# Side-chain substitutions in a minibinder against a DUF7508 protein

The starting design was a helical minibinder of 91 residues, for which no reliable placement on the target could be predicted. The target was a bacterial DUF7508 domain-containing protein, possibly a single domain of it.

Target sequence: MAVRLEKSWIDLNISNVAKVAGHLGVYELANKNGEIVYIGVADATSNFGLREKLERELQHPRFGACRFRVEINMAYRTRHTELLQVYLYDQNKLPVGNEDTNPKTLGRLRPGGSIGQS

Starting binder sequence: GSFYEVFLAGEELVGYDKEEDIKHLREYARKMFKKYPKARKLKEKLIGKSPEEIFKIAKERVAKFEGLSDEEREDIVIAFQALADLKVLEQ

This is the structural model for those sequences.
Amino acid sequence: MAVRLEKSWIDLNISNVAKVAGHLGVYELANKNGEIVYIGVADATSNFGLREKLERELQHPRFGACRFRVEINMAYRTRHTELLQVYLYDQNKLPVGNEDTNPKTLGRLRPGGSIGQS
Amino acid sequence: GSFYEVFLAGEELVGYDKEEDIKHLREYARKMFKKYPKARKLKEKLIGKSPEEIFKIAKERVAKFEGLSDEEREDIVIAFQALADLKVLEQ
């Protein structure tokens, strides 16, 4: 299973975003240094999915975002959580654009290593 | 918000991985129709309908499913979206 999203980065510009499929899924934004600055979703509240989300990101680039990559995935909530968990594991912090995410929604650790308490 | 865009004819898509992304559609649909008998039963009634009809009918009918959370109903509607997309992509 490919837990990490490893697709090539695509320049965040009008021409490329216009060619993104308007499906449900997840996306990542990166700055010029290749650092992920945001991990987002296109959920059922959007009319045109990933393309719509990236059009909004292109209009108001956050944290130096200049590249993107996408994954069409109908289980977008689970996949979004997974990508955040992987980033947190790899970097020991969330992306700067996701710092408002409560770490508890990604999973909890207890003394003794247990996970999963409601 | 309804979301049901199929791939546009005559345009090159960026960021789309035909094999991997179609695999995600198939896997999701298979899991959901296995998990939810009412959804599977509804799917059988929609055999032969167009992709647009499948999604429109499913959205209306699934909203009336009882004993499920709003999130579960949304997940089932998304399974019908995946089914409709697969009908177009696998032609």

All structures and binding changes described here came from computed predictions of each variant's interface, and none was measured. Each variant was compared with the parent sequence, meaning the best design up to that point.

## The binder's helices

With binder Ser2 changed to Asn in the opening loop and Tyr28 to Arg in helix 2, the predicted grip on the target loosened. Neither design had a dependable pose, so contacts could not explain the loss or assign it to either substitution.

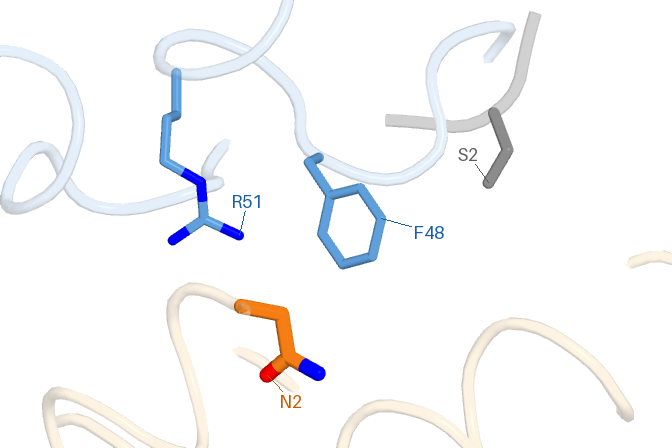
Ser2 to Asn near target Phe48 and Arg51, with the old binder laid onto the new pose, the old side chain gray, the new one orange and target residues blue. In every panel, a dashed line is a polar contact in that particular model; the text follows the consensus of the predictions, so the two can differ.

In the Asp21 to Arg variant, predicted recognition of the target was poorer. The substitution reversed a charge on helix 2, but the placement remained too uncertain to identify a cause.

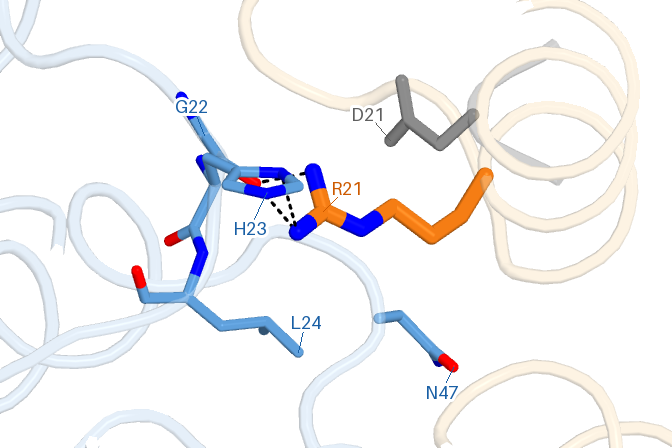
Asp21 to Arg, with target Gly22, His23, Leu24 and Asn47.

Ala82 to Leu, in helix 5, was inconsequential for modelled binding. The larger hydrophobic side chain left the pose unresolved, and the starting design remained the parent sequence.

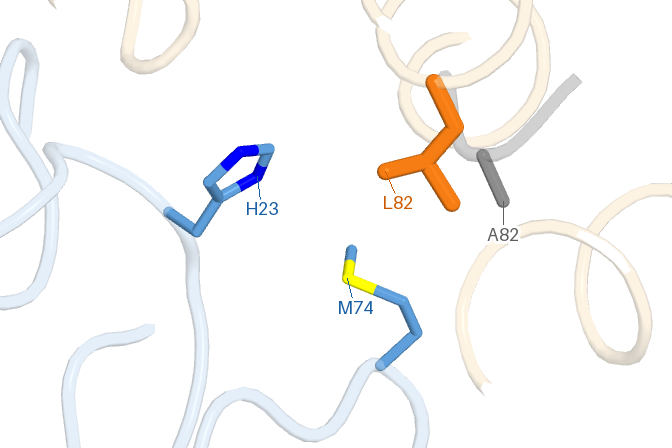
Ala82 to Leu, with target His23 and Met74.

Carrying Phe3 to His in helix 1, the binder was improved in predicted binding. A defined pose appeared, with His3 grazing target Ser46 and Asn47. A smaller, polar ring may have suited this polar loop better than phenylalanine, although such light contact hardly explained the gain. His3 was carried forward.

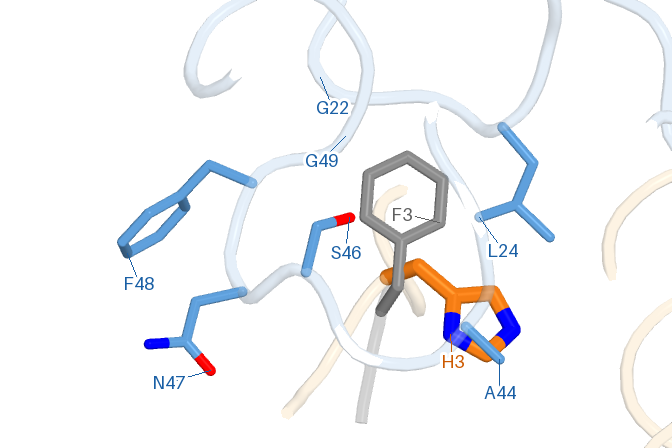
Phe3 to His, with target residues including Ser46, Asn47 and Phe48.

Glu74 to Lys, in helix 5, produced weaker predicted binding. The glutamate had only brushed target Ala44, yet the lysine variant could not be placed reliably. The charge reversal may have been unfavorable, but that faint contact did not show why.

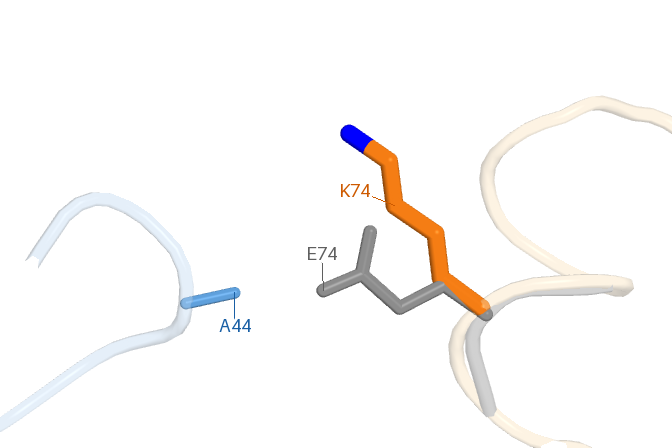
Glu74 to Lys, with target Ala44.

## Around target Lys19 and His23

When binder Val14, in the loop after helix 1, was changed to Glu, the modelled grip loosened sharply. Valine had rested against target Ile10 and Lys19, with a main-chain hydrogen bond to the latter, whereas the variant had no settled pose. A carboxylate is costly to remove from water and probably fitted this nonpolar contact poorly.

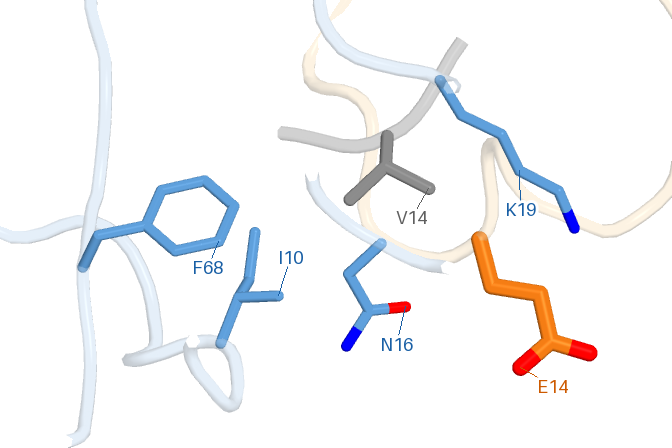
Val14 to Glu, with target Ile10, Asn16, Lys19 and Phe68.

In the variant combining Glu20 to Asp in helix 2 with Asp85 to Glu in helix 5, computed recognition was far poorer. Glu20 had lacked a steady partner, while Asp85 had hydrogen-bonded to target His23. The pose now became uncertain. Lengthening residue 85 may have spoiled that bond despite conserving charge, but neither substitution was tested alone.

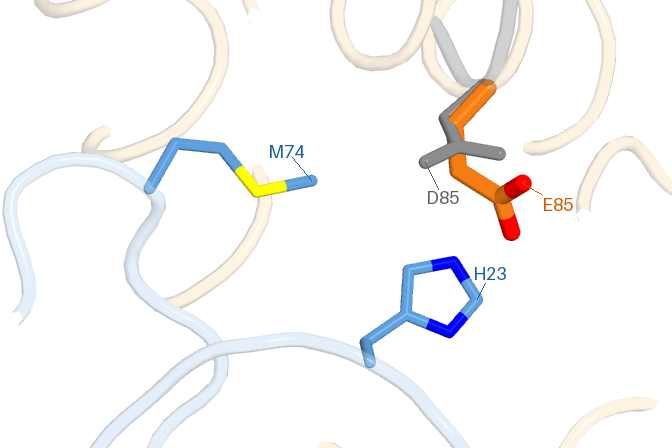
Asp85 to Glu, with target His23 and Met74.

Val6 to Trp, in helix 1, was predicted to be detrimental. Valine had made glancing contact with target His23, and with tryptophan the binder lost its defined placement. The bulky indole may have been hard to accommodate there.

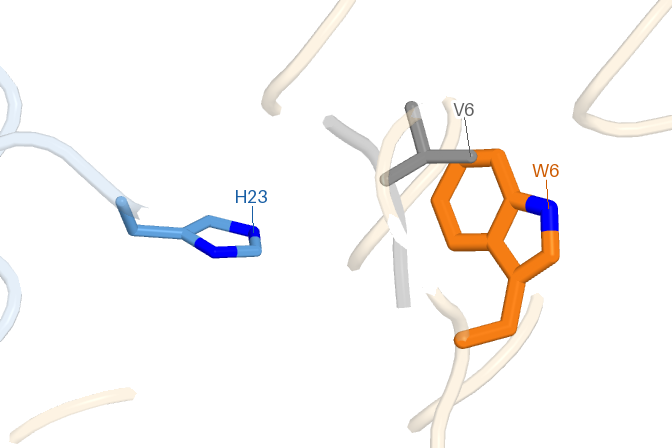
Val6 to Trp, with target His23.

Carrying Val6 to Gln together with Leu25 to Phe in helix 2, the binder was greatly improved in predicted binding. Where valine had skimmed target His23, Gln6 lay against Ala21 and hydrogen-bonded to Arg51 and the backbone of Val20 and Gly22. Binder Leu25 had contacted only target Met74, whereas the broader phenylalanine ring also reached His23 and Ile72.

The pose shifted, bringing binder His3 against target Gly22 and His23, and binder Val14 against target Val20. Binder Glu5 lost its contact with target Gly22 and its salt bridge to Arg51, and binder Phe7 left target Ile72. Both the hydrogen bonds and the aromatic packing plausibly helped, although their shares could not be separated. Both substitutions entered the parent sequence.

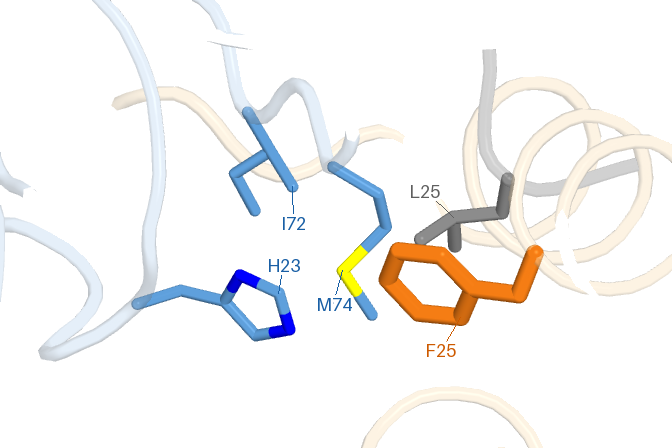
Leu25 to Phe, with target His23, Ile72 and Met74.

## Target His23 and the stretch from Val70 to Arg77

His3 to Ser with Tyr28 to Ile produced much weaker modelled binding. Ser3 still touched target His23 and hydrogen-bonded to the backbone of Gly22, against which histidine had packed. Ile28 kept tyrosine's contact with target Met74 but not with Ala75. Elsewhere, binder Gln6 lost its bond to target Arg51, while binder Glu71 gained a salt bridge to target Arg77 and binder Gln81 met target Met74. Losing one or both rings may have outweighed these additions.

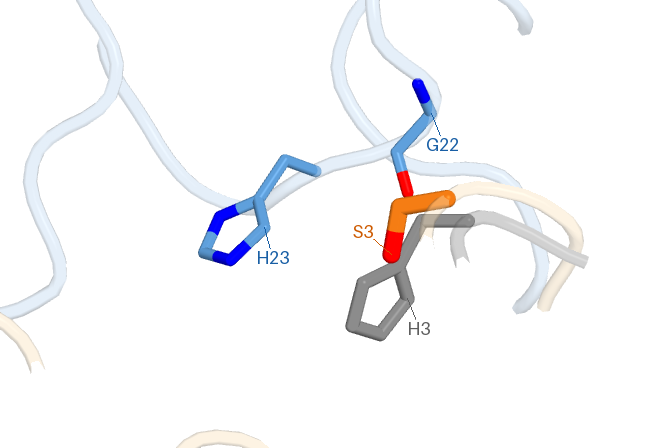
His3 to Ser, with target Gly22 and His23.

With loop residue Gly15 changed to Arg and helix 5 residue Glu71 to Phe, the binder's predicted grip slackened greatly. Gly15 had lightly touched target Lys7, Val70 and Ile72, and Glu71 had lain against target Arg77. No trustworthy pose remained. Crowding at position 15 and loss of an acid near Arg77 were both possible causes.

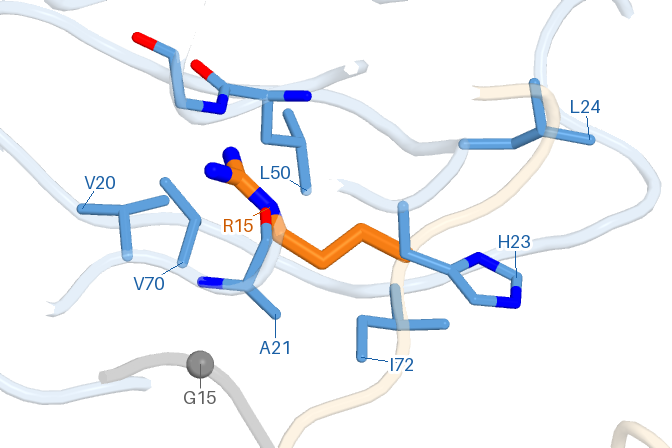
Gly15 to Arg, with target residues including Val20, Val70 and Ile72.

In the variant pairing Phe25 to Leu with Asp75 to Ala in helix 5, predicted recognition was much poorer. It lacked both the ring that had spanned target His23, Ile72 and Met74 and the carboxylate that had paired with Arg77, and its placement was uncertain. Either loss could have mattered.

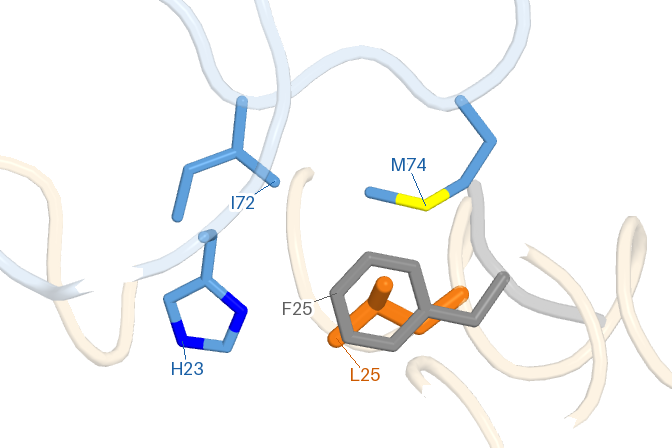
Phe25 to Leu, with target His23, Ile72 and Met74.

## The target loops around Gly22 and Asn47

Gln81 to Arg, in helix 5, was computed to be strongly beneficial. Arginine preserved glutamine's packing against target Leu24 and added hydrogen bonds to the backbone of Gly22, Ser46 and Asn47. Its long side chain ends in several hydrogen-bond donors, which probably allowed it to bridge the two loops.

The binder also moved. Its Phe7 met target Phe48, and its Glu11 and Leu13 met target Lys19. Meanwhile, its His3 left target Gly22 and His23, and its Gln6 lost the bond to target Val20. Arg81 joined the parent sequence.

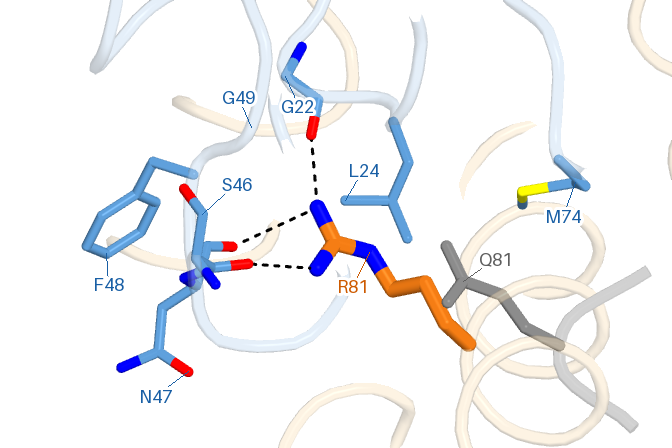
Gln81 to Arg, with target residues including Gly22, Leu24, Ser46 and Asn47.

Carrying the loop substitution Glu11 to Asp, the binder was essentially unchanged in expected binding. Packing and a main-chain hydrogen bond with target Lys19 dwindled to a marginal contact, suggesting that they had contributed little. Glu11 was retained.

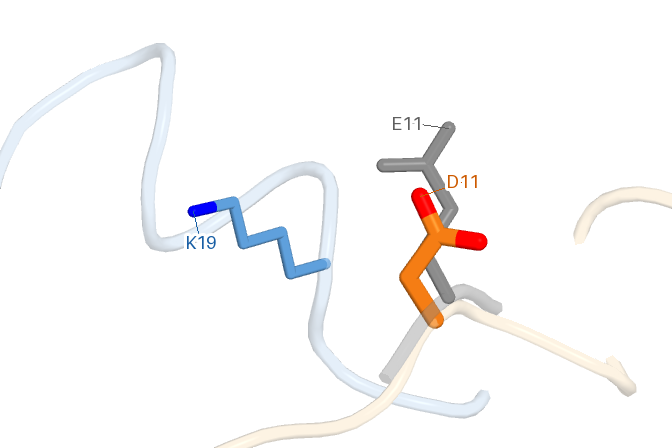
Glu11 to Asp, with target Lys19.

Gly10 to Tyr, in the same binder loop, left predicted binding about the same. Glycine had grazed target Lys19, Val20 and Ala21, while tyrosine lay against Ala21 and His23 and hydrogen-bonded to the latter. The contacts did not explain why no benefit followed, and the substitution was not kept.

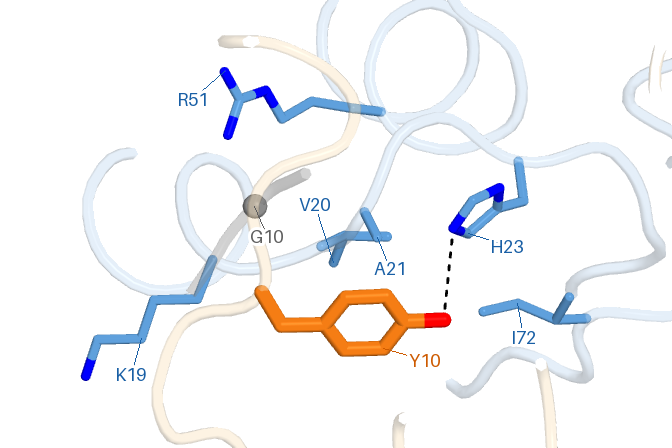
Gly10 to Tyr, with target residues including Lys19, Val20, Ala21 and His23.

With Asp75 changed to Asn and Arg81 to Lys, the modelled grip loosened. Neutral Asn75 had no steady contact in place of the salt bridge to target Arg77. Lys81 retained the interactions with target Gly22 and Leu24 but lost those with Ser46 and Asn47. Both seemingly conservative substitutions thus removed polar contacts, and either may have been responsible.

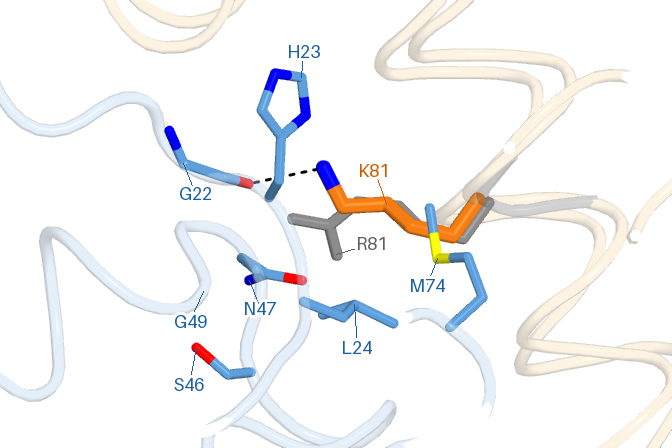
Arg81 to Lys, with target residues including Gly22, Leu24, Ser46 and Asn47.

## The interface as a whole

The best design carried Phe3 to His, Val6 to Gln, Leu25 to Phe and Gln81 to Arg. It had a confidently modelled interface and was predicted to bind far better than the starting design.

Final binder sequence: GSHYEQFLAGEELVGYDKEEDIKHFREYARKMFKKYPKARKLKEKLIGKSPEEIFKIAKERVAKFEGLSDEEREDIVIAFRALADLKVLEQ

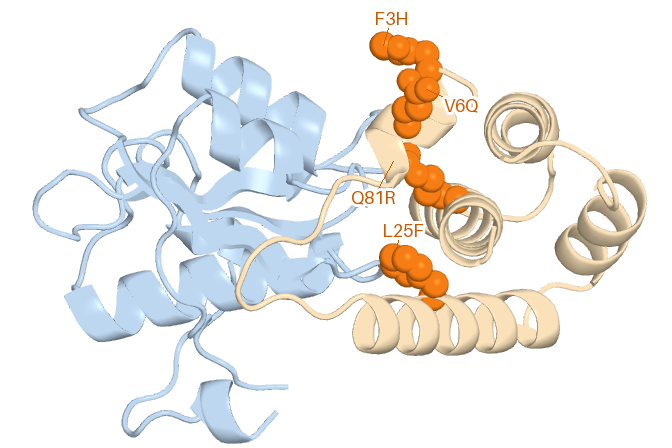
The final complex, with the target pale blue, the binder pale orange and side chains that differ from the start as orange spheres.

The predictions most clearly favored arginine at binder position 81, donating hydrogen bonds to the backbone of two target loops. They also favored designs that covered target Met74 with aromatic and aliphatic side chains, namely binder Phe25, Tyr28, Ile78 and Ala82, although positions 25 and 28 were varied only alongside other substitutions. Acids supplied further contacts, with binder Glu74 and Asp75 pairing with target Arg77, and binder Asp85 bonding to target His23. Polar His3 and Gln6 belonged to the preferred sequence, but neither was among the main contacts of the final pose.

The predictions argued against glutamate at binder position 14, tryptophan at 6, and charge reversal at 21 or 74. Paired substitutions also suggested caution in enlarging Gly15, lengthening Asp85, removing the rings at 25 and 28, or neutralizing Asp75.